A helical minibinder against an anti-sigma factor antagonist

The binder covered a mostly helical surface of an anti-sigma factor antagonist from Pseudomonadota, where leucine and methionine side chains lay among polar and charged ones. All structures and effects on binding described here were predicted from computer-generated models, and none was measured.

The target sequence: MEIEITLQDGIHVLKVSGQLDALSGADYEQGVNRLVAEGARRLVLDFGPLVYISSAGLRALLNTSKPLMAQGGALVYVNLQPSVREVFEMTGLLSLFKVCDSLPEAITLVQTP

The starting binder, 84 residues long: SSIDDEIKEIAKRQVRIAKAAGAEKDDELKEALKKYKKYADDDDDDDDDDDVWDLLYLAIQIFFLFIKKRRKARENKKEKKKKQ

Here is the predicted structure of the unmutated complex.
């Protein structure tokens, strides 16, 4: 699992590739939590190259979403592959998480209160 | 109002889906469902925050465990059919 971080219109975009599971969950949490500790409050998670997510991977998503939302921040997930989207749908997380299908839309959505 | 209420509703929905699909018929899932219910009932006292996210994760784990056991049951029926 690798994370590439870019800055677009003042928004951190995290491009996550590979698999998010029990082996990679801590690295994902560290990557997100580092940005939040540096002051980031609005993040776009580009899951386009993410091919697999397990229940332990979902825990990593919850562990990063909880403190950010408590601080009034926002997360938008974008470009979910069909398998990952199905996991979000089956677990009910599509109603909790903001998800869209293009990076420009995600950048706009993450800035909307 | 808000996010905590939404999280509680998602957790309840996921548990209802698992029950409707027959999760209560499995002994391990029965125990997980009892744990979920005890945790959810203790949360009735407006005991804030962190418990709601833990409740959601527990509901998600119950759902994944149910899906895993349902797959195994299908495979076992296929093997029994071949022996007959």
């Amino acid at each position: 699992m690798e994370i590439e971080i870019t800055l677009q219109d003042g928004i951190h975009v995290l491009k996550v590739s590979g698999q998010l599971d029990a082996l990679s969950g801590a690295d994902y949490e560290q990557g997100v939590n580092r940005l939040v500790a540096e002051g980031a409050r609005r993040l776009v998670l580009d899951f386009g190259p993410l091919v697999y997510i397990s229940s332990a991977g979902l825990r990593a998503l919850l562990n990063t979403s909880k403190p950010l939302m408590a601080q009034g921040g926002a997360l938008v997930y974008v470009n979910l592959q069909p398998s990952v989207r199905e996991v979000f749908e089956m677990t009910g997380l599509l109603s909790l998480f903001k998800v869209c299908d293009s990076l420009p839309e995600a950048i706009t959505l993450v800035q909307t209160p | 109002s808000s996010i905590d209420d939404e999280i509680k509703e998602i957790a309840k929905r996921q548990v209802r889906i698992a029950k409707a699909a027959g999760a209560e018929k499995d002994d391990e899932l029965k125990e997980a469902l009892k744990k979920y219910k005890k945790y959810a009932d203790d949360d009735d006292d407006d005991d804030d925050d962190d418990d709601v996210w833990d409740l959601l994760y527990l509901a998600i784990q119950i759902f994944f465990l149910f899906i895993k056991k349902r797959r195994k049951a299908r495979e076992n029926k296929k093997e029994k059919k071949k022996k007959q």

One side of the site was a target helix carrying Ser55, Leu58, Arg59, Leu62, Ser65, Lys66 and Met69. The other ran through target Met90, Thr91, the loop residue Gly92, and Leu93 to Leu96. The binder's third helix presented Trp53, Tyr57, Ile60, Phe63 and Phe64 to this surface, its first helix added Ile7, Ile10 and Gln14, and its loop residue Asp50 paired with target Lys66. Each design was made from, and compared with, the best one so far, called the baseline.

The first design, F64L, was expected to enhance affinity. On the binder's third helix, Phe64 had rested against target Ser55, Leu58 and Thr91. The leucine kept Ser55 and Thr91 and exchanged Leu58 for Met90, while binder Asp54 gained a salt bridge to target Arg59. A branched aliphatic side chain may have fitted this spot more comfortably than a rigid ring. F64L was carried into the baseline.

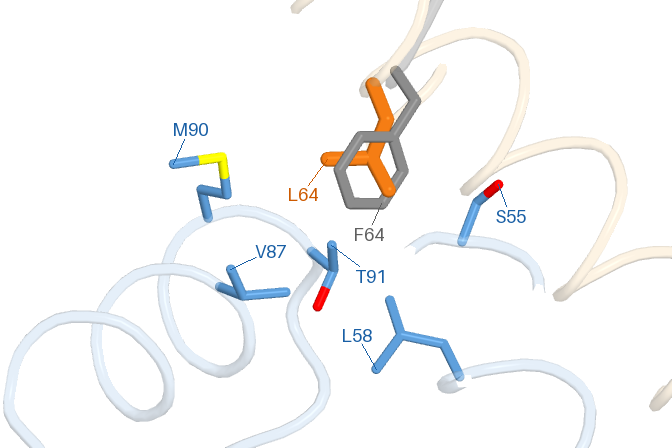
F64L beside target Ser55, Leu58, Met90 and Thr91, with the old side chain in gray, the new one in orange and target residues in blue. In every panel, a dashed line is a polar contact in that particular model; the description keeps to bonds found in a majority of the models.

Making the same change one position earlier, F63L, was expected to reduce affinity. Binder Phe63 had lain against target Met90, which the leucine only grazed. Binder Leu64 also lost Met90, and binder Gln14 lost its hydrogen bond to that residue's backbone. Aromatic rings pair well with methionine, and this one probably steadied the neighboring contacts too. Phe63 stayed.

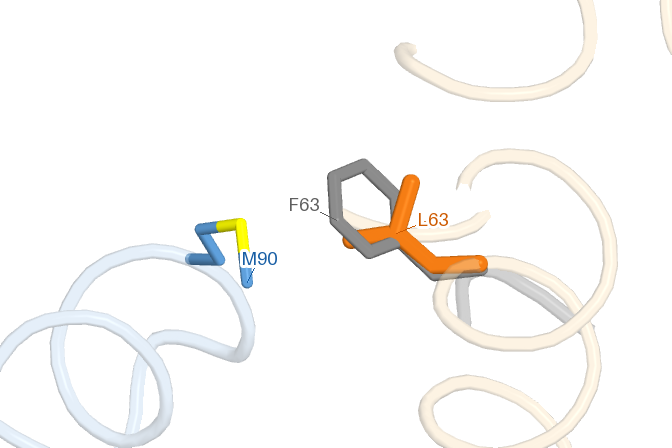
F63L with target Met90.

With L64A, the expected affinity fell sharply. Where binder Leu64 had engaged target Ser55, Met90 and Thr91, alanine managed only a faint touch on Ser55, and the salt bridge from binder Asp54 to target Arg59 disappeared. Although leucine had done better than the larger phenylalanine, a methyl group was apparently too little to fill the space.

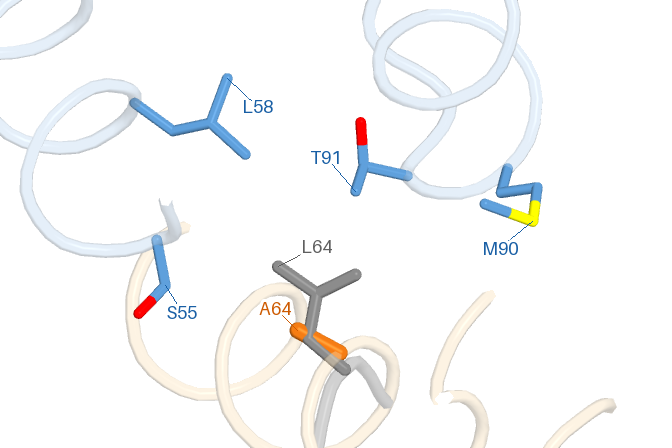
L64A among target Ser55, Leu58, Met90 and Thr91.

The combination R13Q/D50E/D54Q/L64V was expected to reduce affinity greatly. In the baseline, binder Arg13 had brushed target Gly92, Asp50 had made a backbone hydrogen bond with target Lys66, and Asp54 had paired with target Arg59. The new design could not be placed reliably on the target, so there were no new contacts to read. Removing the charge at 54 and shortening the side chain at 64 were both plausible costs, but no single change could be blamed.

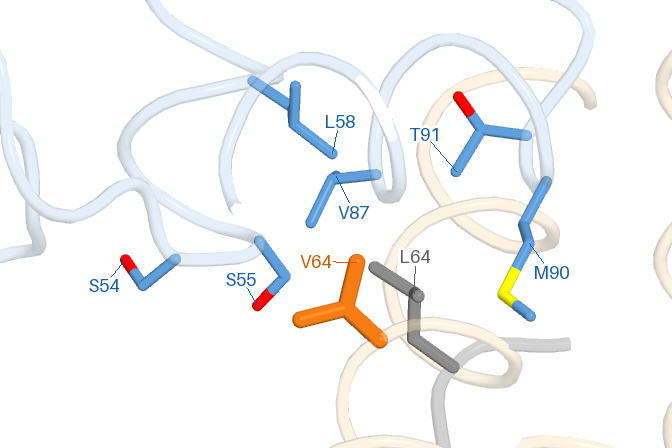
L64V with target Ser55, Leu58, Met90 and Thr91.

Y57R was expected to lower affinity. In the middle of the binder's contact face on the third helix, Tyr57 had spread across target Ser55, Arg59 and Leu62. Arginine kept only Leu62 of these and found a hydrogen bond to target Asn63. The binder also lost the Asp54 salt bridge and the contact of Leu64 with target Met90. The new hydrogen bond seemed a poor trade for the ring, and a positive charge near target Arg59 may have added to the cost.

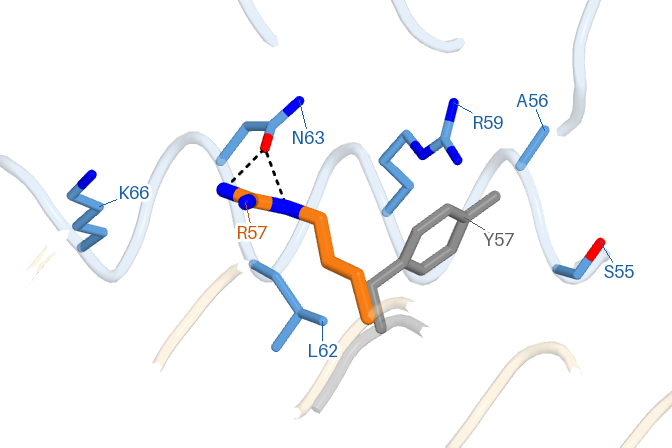
Y57R near target Ser55, Arg59, Leu62 and Asn63.

For E6A/I10V/Y57H/F63L, a large reduction in affinity was expected. On the binder's first helix, Ala6 barely reached target Leu96, and Val10 kept target Gly92 but lost the Leu96 contact that isoleucine had made. Binder His57 hydrogen-bonded to target Arg59 and lay against it and Leu62, but gave up Ser55. Binder Leu63 only skimmed target Met90 and Thr91, with the same losses around Met90 as before, and binder Trp53 came away from target Leu96. Nonpolar contact had thinned in several places at once, which probably explained the outcome, though the share of each change was unknown.

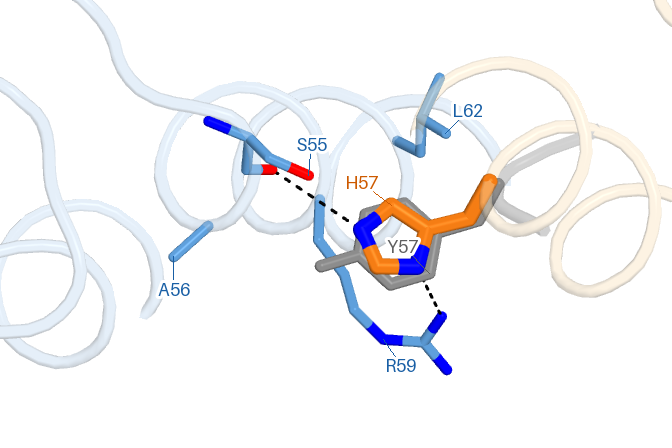
Y57H with target Ser55, Arg59 and Leu62.

W53F on its own was expected to reduce affinity severely. Near the start of the binder's third helix, Trp53 had bridged the two sides of the site, touching target Leu62, Ser65, Lys66, Met69 and Leu96. Phenylalanine held on to just Leu62 and Lys66. Being aromatic was evidently not enough, and the reach of the larger indole ring seemed to be what mattered.

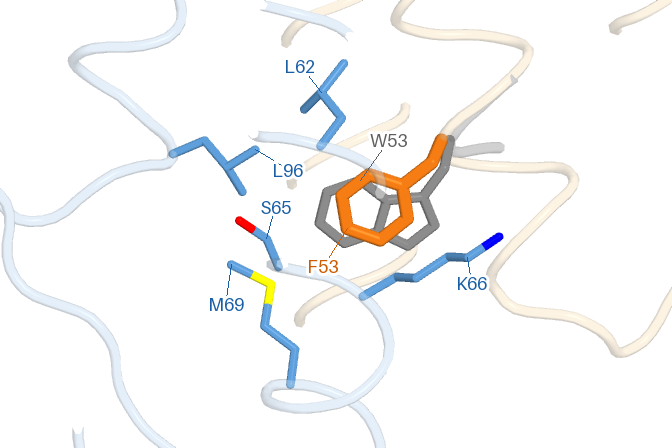
W53F among target Leu62, Ser65, Lys66, Met69 and Leu96.

The next design, E6Q/I7G/D54F/I60Y, was expected to weaken affinity substantially. It yielded no trustworthy bound arrangement. Previously, binder Glu6 had grazed target Ser95 and Leu96, Ile7 had rested on Leu96, Asp54 had paired with Arg59, and Ile60 had sat against Thr91 and Leu93. Glycine removes a side chain and tends to destabilize helices, and tyrosine may have been too bulky at 60, but these possibilities could not be separated.

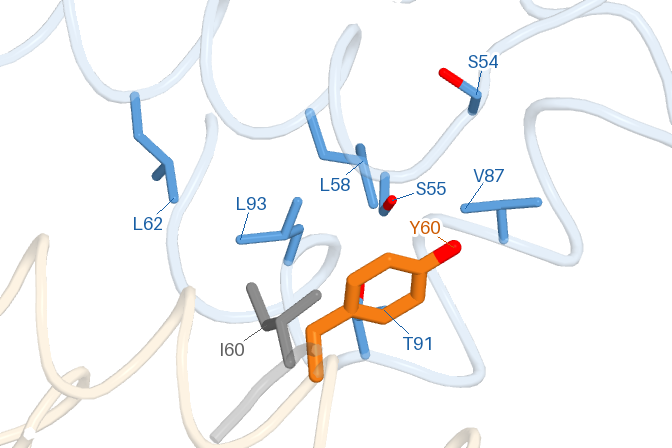
I60Y with target Leu58, Leu62, Thr91 and Leu93.

Affinity was expected to decline with Y57E. The binder's new glutamate formed a salt bridge with target Arg59 and stayed against Arg59 and Leu62, but lost Ser55. Binder Asp54 no longer paired with Arg59, so one salt bridge had simply replaced another. Binder Ile3 also lost target Met69, and binder Leu56 lost target Leu62. Even a complementary charge did not appear to make up for the tyrosine's broad surface.

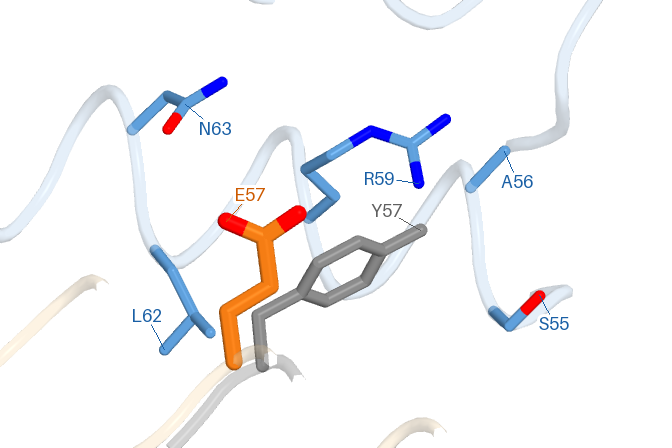
Y57E beside target Ser55, Arg59 and Leu62.

Y57T likewise brought an expected reduction in affinity. Of the tyrosine's partners on the target, threonine reached only Arg59. Binder Glu6 settled onto target Leu96, but the Asp54 salt bridge and the contact of binder Ile3 with target Met69 were lost. A short, beta-branched side chain presumably could not span this face of the target helix. Tyr57 remained in the baseline.

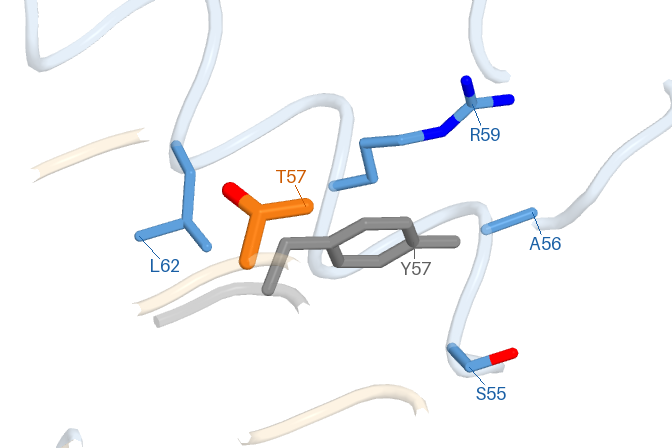
Y57T with target Ser55, Arg59 and Leu62.

W53Q was expected to cause a steep drop in affinity. Glutamine retained only target Lys66 from the tryptophan's wide footprint. Binder Asp4 gained a salt bridge to that lysine and binder Ile7 leaned on it, but binder Tyr57 lost target Leu62 and Leu64 lost target Met90. As with phenylalanine, the smaller residue seemed unable to cover the largely nonpolar patch, and extra contact with Lys66 did not compensate.

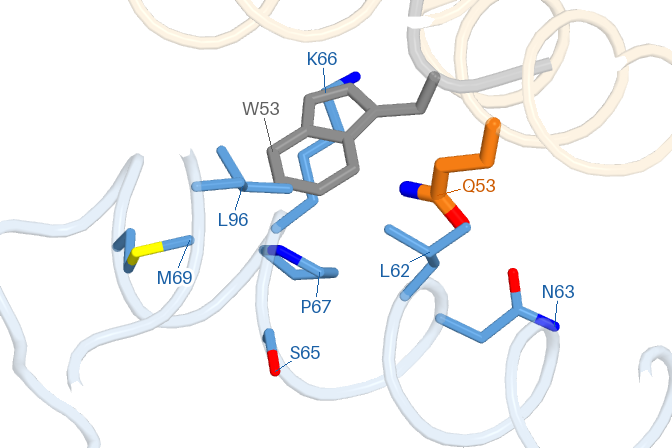
W53Q among target Leu62, Ser65, Lys66, Met69 and Leu96.

Much lower affinity was expected for D50N/W53F/L56P/I60L. No dependable pose emerged, so the fate of the old contacts, including binder Leu56 on target Leu62 and Ile60 on target Thr91 and Leu93, could not be followed. W53F had already been costly alone, and a proline inside the third helix would probably have distorted it. The result said little about D50N or I60L individually.

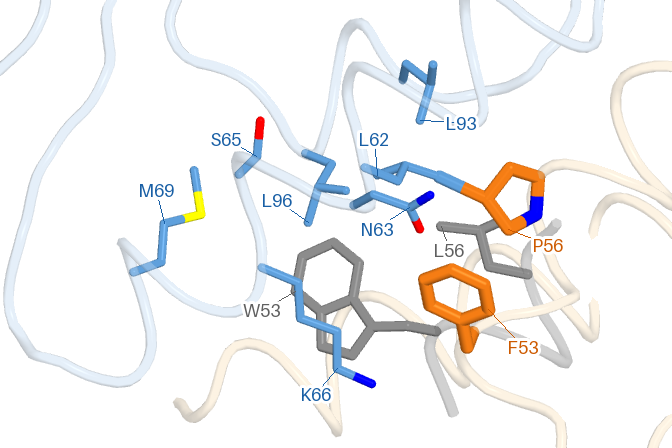
W53F and L56P with target Leu62, Lys66, Met69, Leu93 and Leu96.

The changes I3S/Q14T/D50P/D54Q were together expected to reduce affinity markedly. Binder Ile3 had touched target Met69 and Leu96, and Asp50 had bonded to target Lys66, whereas neither Ser3 nor Pro50 kept a stable contact. Binder Gln54 only brushed target Arg59. Binder Thr14 hydrogen-bonded to the backbone of target Thr91 instead of Met90, without the glutamine's packing on Thr91, and binder Leu64 lost Met90. The losses around the rim of the interface may have added up.

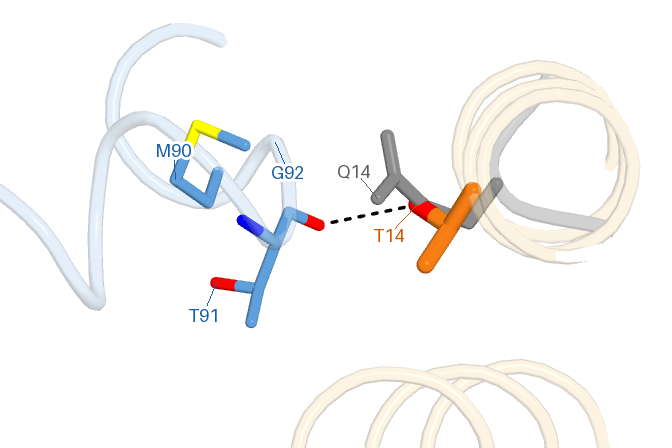
Q14T near target Met90, Thr91 and Gly92.

E6D was expected to leave affinity essentially unchanged. Binder Glu6 had only skimmed target Ser95 and Leu96, and the shorter aspartate made no lasting contact, while binder Ile10 picked up Ser95. The acidic side chain seemed to have contributed little at this edge. The change was not carried forward.

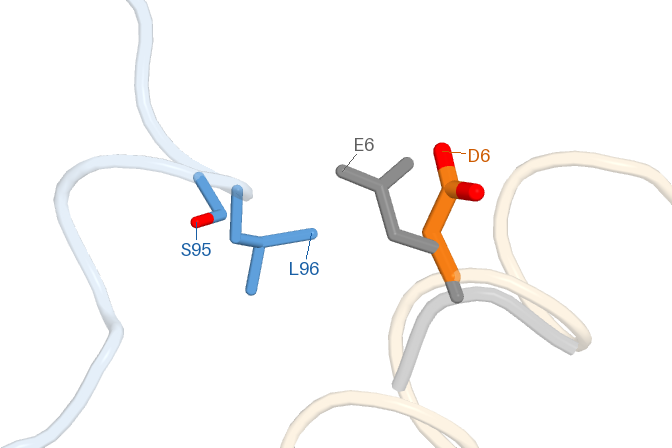
E6D with target Ser95 and Leu96.

With E6L/Q14N/K30R/F63L, affinity was expected to be enhanced. Binder Leu6 packed against target Ser95 and Leu96, giving that nonpolar edge a better-matched partner than glutamate. Binder Asn14 stayed against target Thr91 and moved its hydrogen bond from the backbone of Met90 to that of Thr91, while binder Arg13 gained hydrogen bonds to the backbone of target Glu89 and Met90. Position 30, on the binder's second helix, made no steady contact as lysine or arginine. Binder Leu63 again only grazed target Met90 and Thr91, and Leu64 lost Met90. Since F63L alone had been unfavorable, the gains along the first helix may have outweighed it, though no one change could be credited. All four entered the baseline.

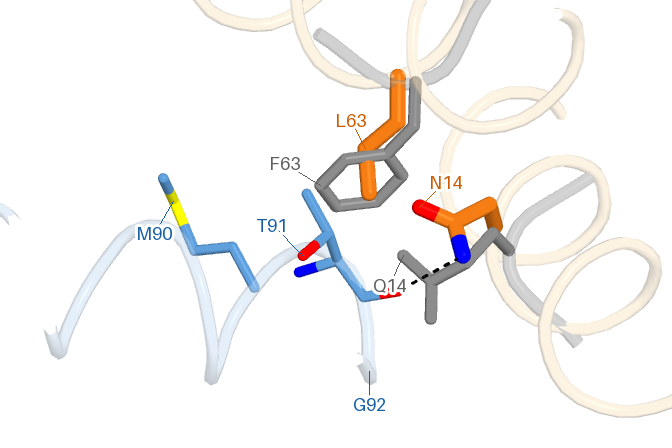
Q14N and F63L with target Met90, Thr91 and Gly92.

On that baseline, Y57F made no appreciable difference to the expected affinity. Binder Phe57 covered target Ser55, Arg59 and Leu62 just as tyrosine had. Taken with the arginine, glutamate and threonine results, this suggested that the ring did the work and the hydroxyl was dispensable. Tyr57 was kept.

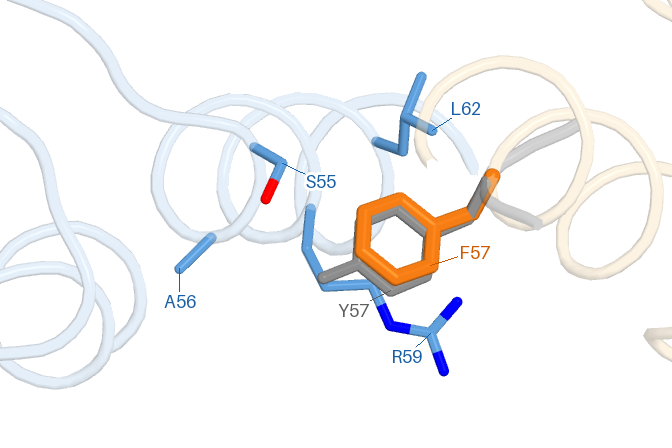
Y57F against target Ser55, Arg59 and Leu62.

The best design overall therefore carried E6L/Q14N/K30R/F63L/F64L. Its interface was modelled with confidence, and its predicted affinity was far better than that of the starting binder.

The final sequence: SSIDDLIKEIAKRNVRIAKAAGAEKDDELREALKKYKKYADDDDDDDDDDDVWDLLYLAIQILLLFIKKRRKARENKKEKKKKQ

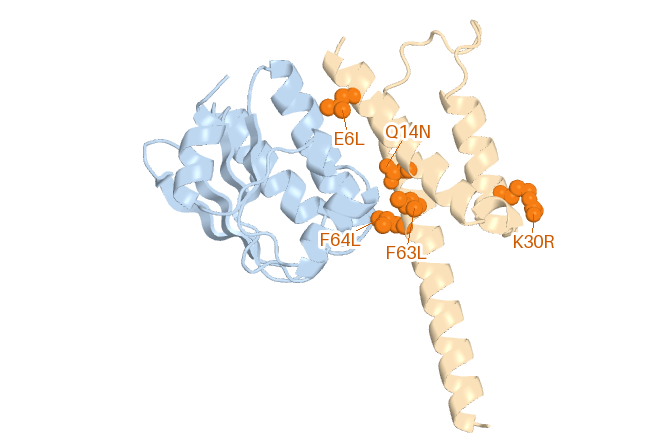
The final complex, with the target in pale blue, the binder in pale orange and the side chains that differ from the start as orange spheres.

The predictions favored a binder whose third helix laid large nonpolar side chains across the site. That meant tryptophan at 53 to reach from target Leu62 and Met69 to Leu96, tyrosine or phenylalanine at 57 over target Ser55, Arg59 and Leu62, and leucine at 64, in preference to phenylalanine or alanine, against target Ser55 and Thr91. Binder Leu56, Ile60 and Ile67 completed this face on target Leu62, Thr91 and Leu93, and Met90, respectively, although none was tested alone. At 63, phenylalanine beat leucine in the only direct comparison.

On the binder's first helix, the favored design gathered Ile3, Leu6, Ile7 and Ile10 around target Leu96, with the polar Arg13 and Asn14 bonding to the target backbone from Glu89 to Thr91. The predictions argued against shrinking the side chains at 53 or the leucine at 64, and against trading the ring at 57 for a charged or small polar residue, even when the trade offered a new hydrogen bond or salt bridge.